Nanobody variants against the glycine cleavage system H protein from Rhodobacterales

Target sequence: MKFTEEHLWLRVEDGEDEITVGLSAYGAEQLGEAKFVELPDEGDVVSVDDPVVVIEADDDAVDILAPLDGEITEVNERLVEAPEVISEDPQGDGWLFKMSIDDLDALEELMDEAAYQKYIR

Starting nanobody sequence: DVQLVESGGGLVQAGGSLRLSCAASGFPISDHATYWGRQAPGKGREWVSGIYRYPDYTAYASSVKGRFTISRDNAKNTLYLQMNNLKPEDTALYYCARYGFGPLKFRYWGQGTQVTVSS

Structure prediction before any mutation:
């Protein structure tokens, strides 16, 4: 599992070129309870730092930027009806989207969990 | 050209009601999730309520849930906010906005309409 400085987690699915992306537990705690989420469309082709998700909470919002180049393959449609799952289980059922990635080496340059835990200290 | 124009603000006594309108042009309002935000003087922007494009589920900030109702009329390309049981803390500039891609990538905002709630 990899992490970004923007508090995203990335998990590779079964050794494929597909990753699942969500908000880290630390990032979800900083945001507060999610009330509304705008998800990308499946098939959207994205580049690093393209905005792909917006999460609204009472006191704050987070704009989720694409962590890597690729294409959106799946979105967590449950979040439309139950955005609070982002806050309740951010690293499990609160996943945001899945994407195929162009460059697996770019994934390896991201923080592992130990590095991320040091970063958020 | 994307444009959002709010109207319907004004001065109202606490407990009163107002209905805000947001006329959209340059895009079909049904194609984007849209929302109302507000900004009180000297404070940051606050998200108030959003409506999804399809299905058109709605969501509300805790401070307004049960008092405010977001809706849209796709034929008129217009977003609405019905505000009931208004409180002085609802005093703010109210603006509508759209999510999605464009020159600002994920948001376009209108100029806003002032709502002032007297105690």

The site centred on target F36, a strand residue surrounded by binder A33, W47, Y52, A59 and Y99. The nanobody's CDR2 loop reached target D41 and the helix residues V80 and E81, while CDR3 met a mixed nonpolar and acidic surface that included target E38, P51, V54, E56 and D63. Numbering is sequential along each chain and follows no antibody scheme.

Nothing was measured: all structures were computed, and the effect of each swap was inferred from a model's assessment of the predicted interface. Each variant was built on the current lead and compared with it, beginning with the starting nanobody.

1. Y52→H, in CDR2, gave a better predicted binder and became the current lead. The tyrosine had rested against target F36, V37 and V80 and hydrogen-bonded to the V37 backbone. Histidine kept the F36 and V80 contacts and bonded to the V80 backbone instead, suggesting that a compact polar ring suited the space between strand and helix. Elsewhere, binder F106 met target V54, and binder R107 lost its salt bridge to target D63.

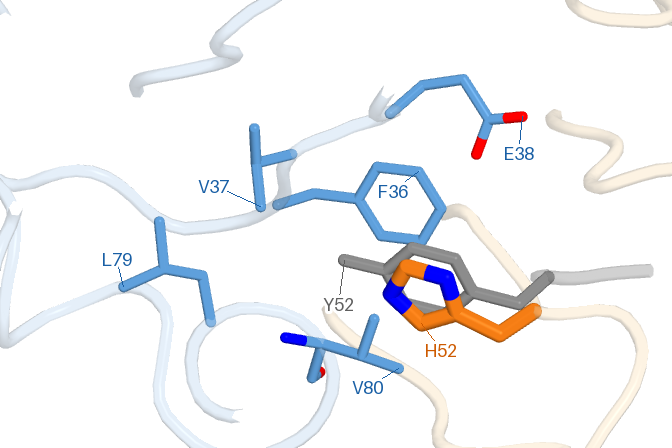
Y52→H beside target F36, V37 and V80, with the old side chain in gray, the new one in orange and target residues in blue. Throughout, dashed lines are the polar contacts of just the one model drawn; the text goes by what most predictions agree on, which may be fewer bonds.

2. F101→W, in CDR3, made a comparable predicted binder and was not kept. Phenylalanine had touched target P40 and V52, whereas the larger indole lay against E38, P51, V53 and V54. Binder R107 regained its salt bridge while binder F106 left target V54. The broader footprint brought no evident advantage.

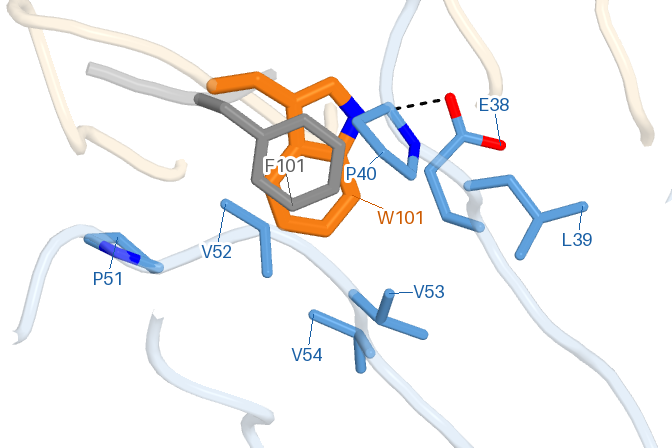
F101→W with target E38, P40 and P51 through V54.

3. With Y99→F + F101→I, both in CDR3, the nanobody was a much poorer predicted binder. Removing the hydroxyl at 99 eliminated a hydrogen bond to target E56, and the ring lost its packing against F36 and E56, retaining E38 and V54. Binder I101 only grazed target P51, and H52 lost its bond to the target backbone. The missing hydroxyl was a plausible cause, but the two swaps could not be separated.

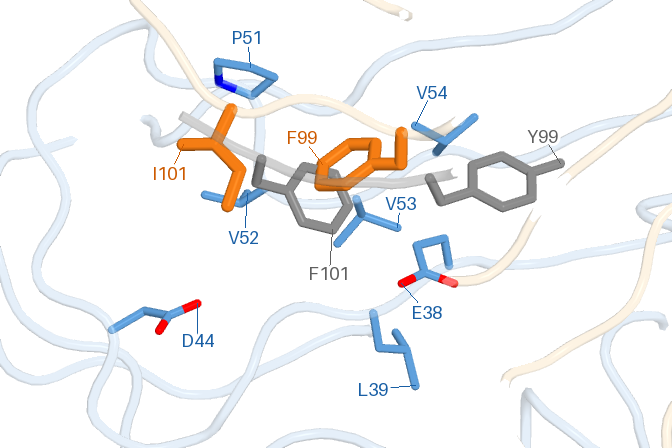
Y99→F + F101→I with target E38, P51, V52 and V54.

4. F106→Y, in CDR3, left predicted binding about the same, and the current lead stood. Phenylalanine had leaned on target V54, while the more polar tyrosine found no lasting partner. That contact therefore seemed to contribute little.

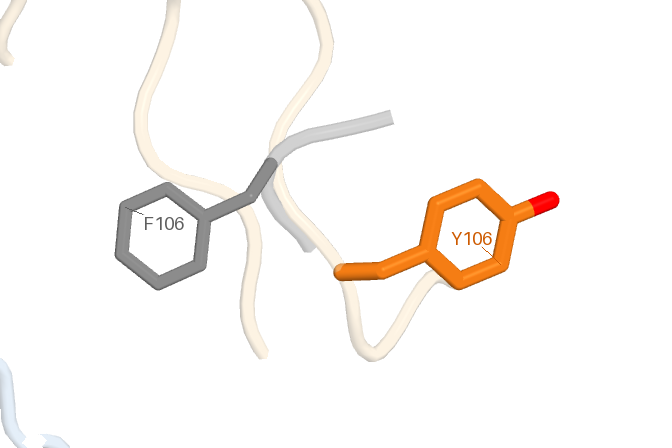
F106→Y, with the old binder laid onto the new pose and no target residue close enough to draw.

5. H52→R + F101→I, spanning CDR2 and CDR3, produced a far poorer predicted binder. The variant could not be placed reliably on the target, so its contacts were unknown. A long, charged arginine may have fitted badly where histidine had sat against target F36 and V80. However, F101→I had also been part of variant 3 and could have contributed both times.

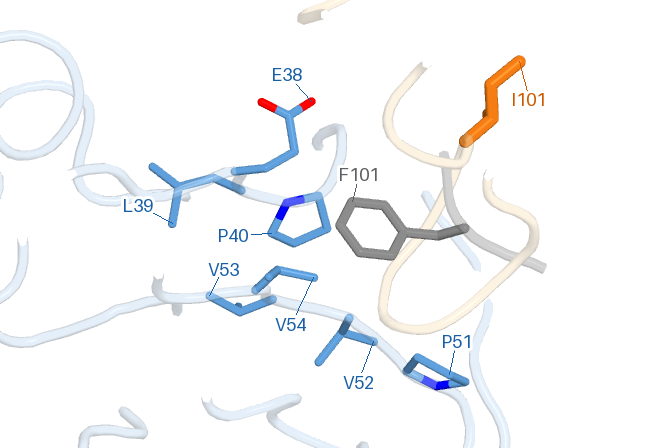
F101→I near target P40, P51 and V52, with the variant laid onto the earlier design's pose.

6. The CDR2 variant R53→L was a poorer predicted binder. Arginine had formed a salt bridge with D41 in a target loop, and the uncharged leucine made no stable contact. Binder H52 moved its hydrogen bond from the backbone of target V80 to that of V37. New contacts from binder P55 to target V80 and from binder R107 to target D63 did not make up the difference, which pointed to a useful charge pair at 53.

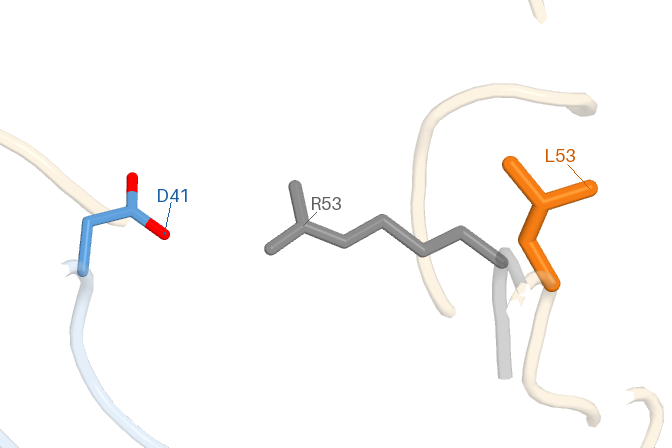
R53→L beside target D41.

7. Combining I51→E in CDR2 with Y99→F in CDR3 gave a much poorer predicted binder. No dependable model of the complex emerged. Binder I51 had only brushed target F36, but a charge in place of this hydrophobic residue may have disturbed the nanobody's own packing. Y99→F again removed the hydroxyl that had bonded to target E56. Either swap, or both, could have been responsible.

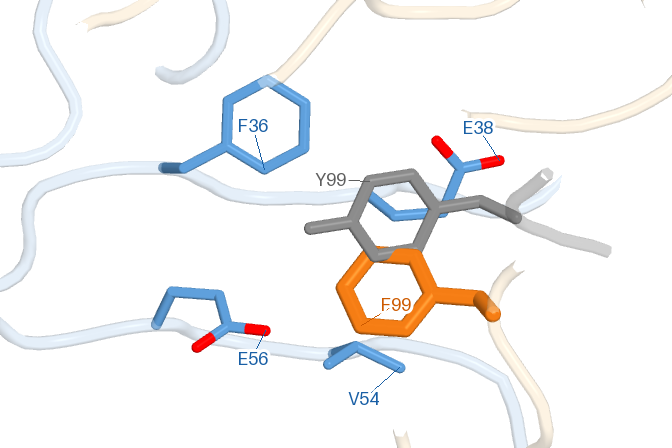
Y99→F with target F36, E38, V54 and E56.

8. A33→G, in CDR1, was neither a better nor a poorer predicted binder, so alanine stayed. Its methyl group had touched target F36; glycine gave that up and made a backbone hydrogen bond to target E38. Binder F101 also took over the contact with target V54 from F106. The gains and losses apparently balanced.

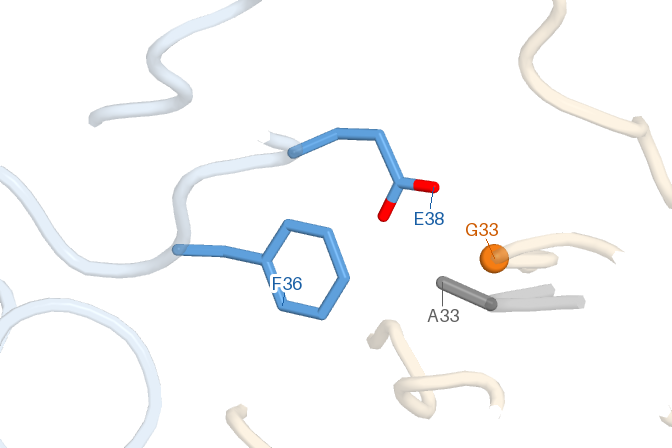
A33→G beside target F36 and E38.

9. F101→Y yielded a predicted binder on a par with the current lead and was set aside. Tyrosine still lay against target V52 but no longer against P40, and binder H52 lost its hydrogen bond to target V80. As with tryptophan, exchanging one aromatic ring for another at this CDR3 position made little difference.

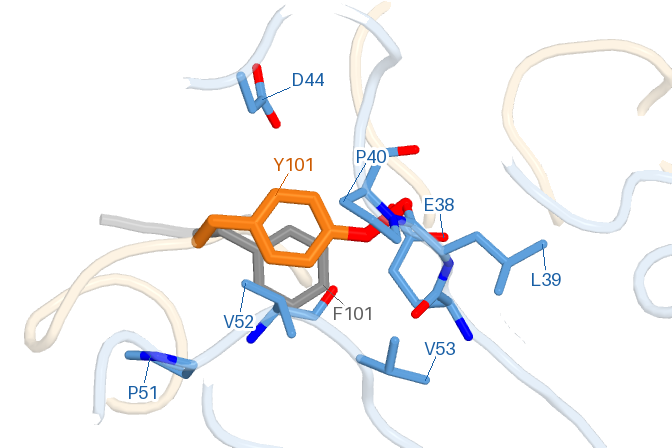
F101→Y with target P40, P51, V52 and V53.

10. Y57→R, in CDR2, resulted in a poorer predicted binder. Tyrosine had covered V80 and E81 on the target helix and hydrogen-bonded to E81. Arginine reached both residues but bonded to the E81 backbone, forming no salt bridge despite its charge. Binder H52 also lost its bond to target V80. A flat ring probably fitted this surface better than a flexible chain.

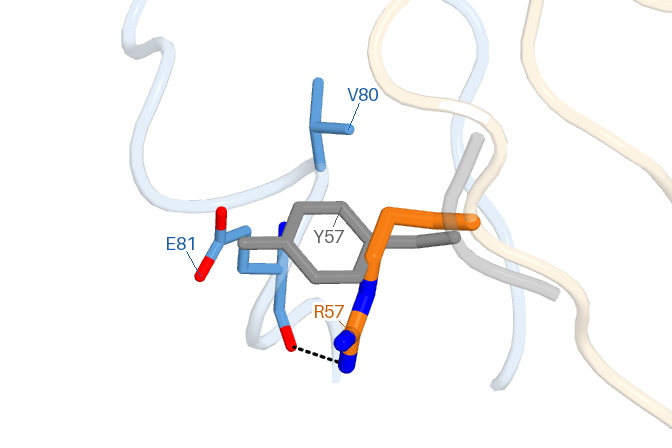
Y57→R beside target V80 and E81.

11. F101→V + F106→I, both in CDR3, made a better predicted binder, and the pair joined H52 in the current lead. Valine nestled against target E38, V52 and V53, where phenylalanine had met P40 and V52, while I106 gave up the V54 contact. Nearby, binder G102 gained a backbone-to-backbone hydrogen bond with target P51, binder P103 met target D44, and binder K105 formed a salt bridge with target D41. The smaller side chains may have let the loop settle more closely, though neither swap was tested alone.

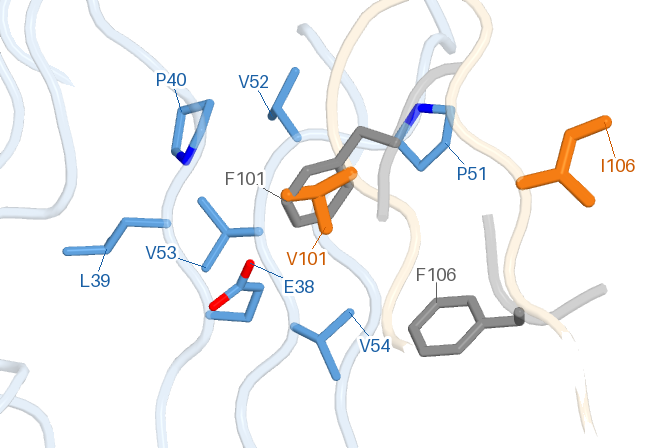
F101→V + F106→I with target E38, P40 and P51 through V54.

12. The CDR3 pair V101→Y + K105→N gave a poorer predicted binder. Tyrosine lost valine's packing on target E38, V52 and V53 and merely skimmed D41. Neutral asparagine touched target P51 but could not replace lysine's salt bridges, seen in this comparison with both D41 and D44. Binder P103 also came away from target D44. Added bulk and lost charge were both plausible causes.

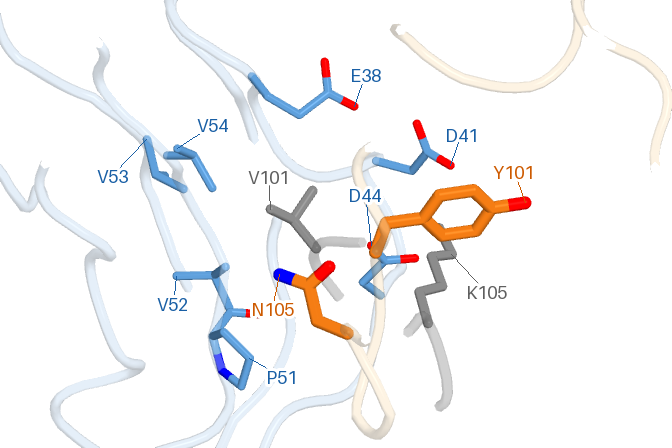
V101→Y + K105→N with target E38, D41, D44, P51 and V52.

13. G50→Y + Y57→R, both in CDR2, made the nanobody a far poorer predicted binder. Its position on the target was too uncertain for contacts to be read. Binder G50 had been just within reach of target F36, so a tyrosine there may have crowded the centre of the site. Y57→R had already been unfavorable alone on an earlier lead, and each swap's share remained unclear.

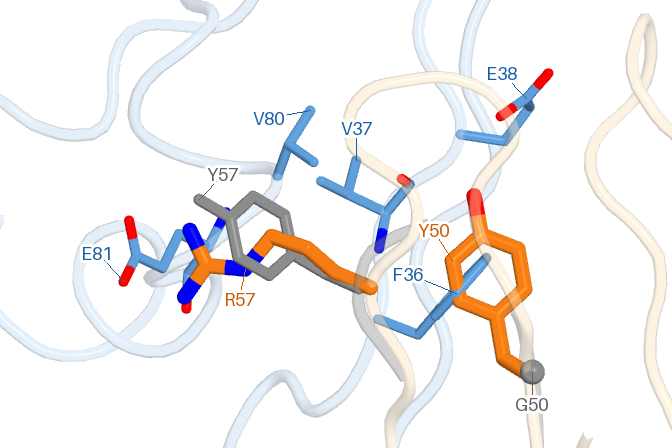
G50→Y + Y57→R near target F36, V80 and E81, with the variant laid onto the earlier design's pose.

14. Y57→F gave a roughly equivalent predicted binder, and the current lead kept its tyrosine. Phenylalanine preserved the packing against target V80 and E81 without the hydrogen bond to E81. Read alongside variant 10, this suggested that the aromatic ring mattered more at this CDR2 position than the hydroxyl.

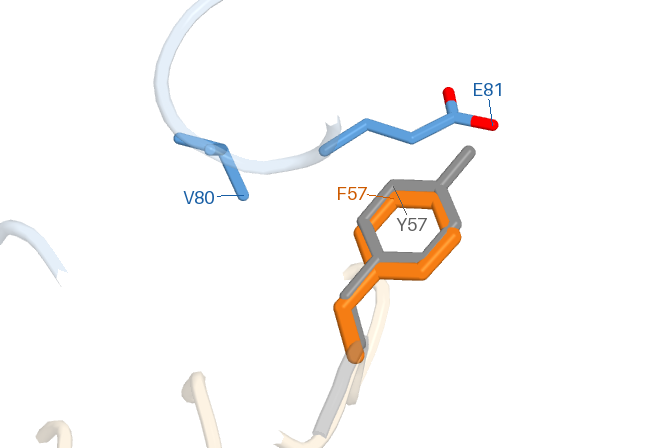
Y57→F beside target V80 and E81.

15. With A33→Y, in CDR1, the variant was a much poorer predicted binder. Alanine had sat directly against target F36, and with tyrosine no trustworthy arrangement of the two proteins was found. Since glycine had been tolerated, the likeliest explanation was a lack of room for a large ring.

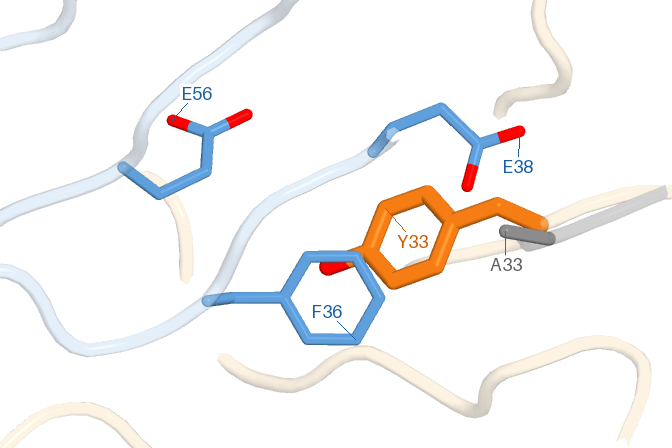
A33→Y near target F36, E38 and E56, with the variant laid onto the earlier design's pose.

16. V101→E, in CDR3, led to a poorer predicted binder. Glutamate held no steady contact where valine had touched target E38, V52 and V53. Binder G102 lost its bond to target P51 and binder K105 its salt bridge to target D41, while binder L104 came against target D50 and P51. A carboxylate was probably ill suited to a nonpolar patch bordered by acidic residues.

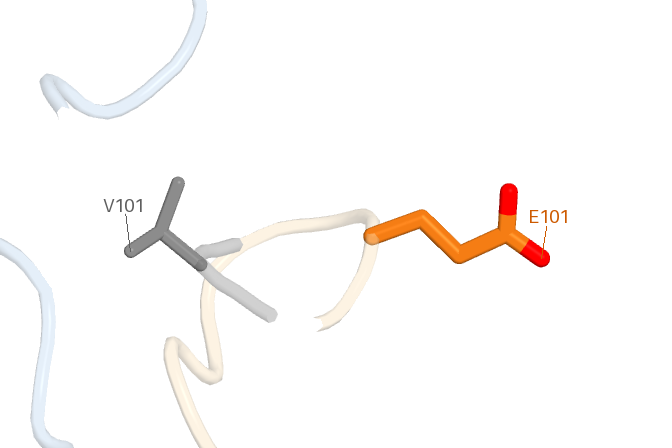
V101→E, with the old binder laid onto the new pose and no target residue close enough to draw.

17. L104→G, in CDR3, produced a better predicted binder and became the current lead. Neither leucine nor glycine had a persistent contact with the target, so the contacts did not explain the gain. Glycine may have eased the turn between binder P103 and K105.

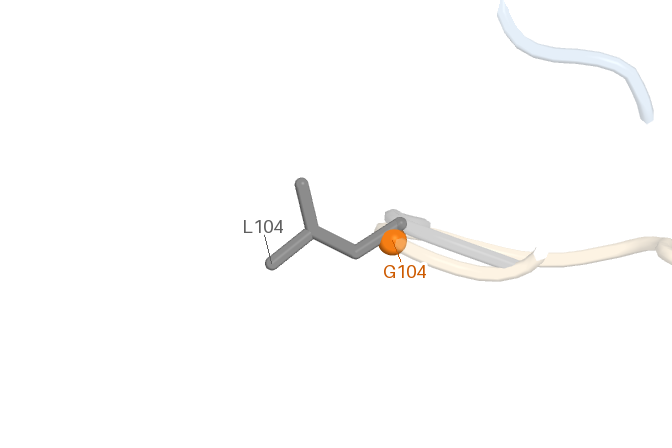
L104→G, with no target residue close enough to draw.

Variant 17 was the best design overall. It carried Y52→H + F101→V + L104→G + F106→I, had a confidently modelled interface, and was a far better predicted binder than the starting nanobody.

Final nanobody sequence: DVQLVESGGGLVQAGGSLRLSCAASGFPISDHATYWGRQAPGKGREWVSGIHRYPDYTAYASSVKGRFTISRDNAKNTLYLQMNNLKPEDTALYYCARYGVGPGKIRYWGQGTQVTVSS

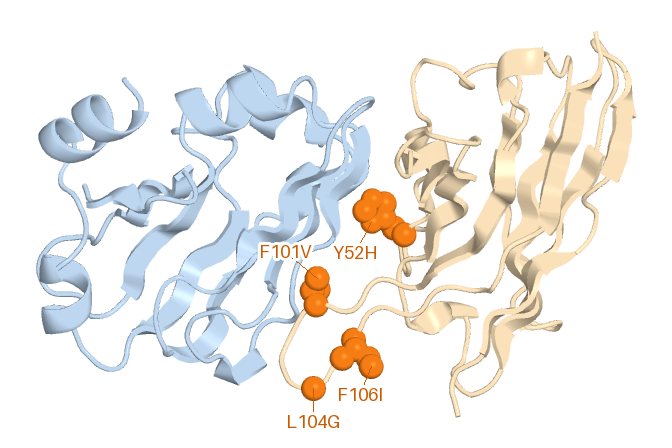
The whole final complex, with the target in pale blue, the binder in pale orange and the side chains that differ from the start as orange spheres.

Taken together, the predictions favored a binder that enclosed target F36 with a small residue at 33 (alanine or glycine), histidine in preference to tyrosine at 52, and tyrosine at 99 bonding to target E56, although Y99 was only ever changed alongside another residue. Binder W47 and A59 completed that enclosure, and binder S62 bonded to target K35 and D58, but these three were never varied. Toward the edges, the predictions favored an aromatic ring at binder 57 against target V80 and E81, and arginine at binder 53 opposite target D41.

In CDR3, the favored combination was valine at 101 with isoleucine at 106, glycine at 104 and lysine retained at 105. It placed a compact nonpolar side chain on target V52 and V53, the loop backbone against target P51, and a second positive charge by target D41. The salt bridge from binder R107 to target D63 was present in the final model but had come and gone without tracking the outcomes. The single swaps argued against a bulky ring at binder 33, loss of the charge at 53, arginine at 57 and an acid at 101. Tyrosine at 50, glutamate at 51, arginine at 52, phenylalanine at 99, isoleucine at 101 and asparagine at 105 also appeared in poorer predicted binders, but only within pairs of swaps, so the case for avoiding each was less certain.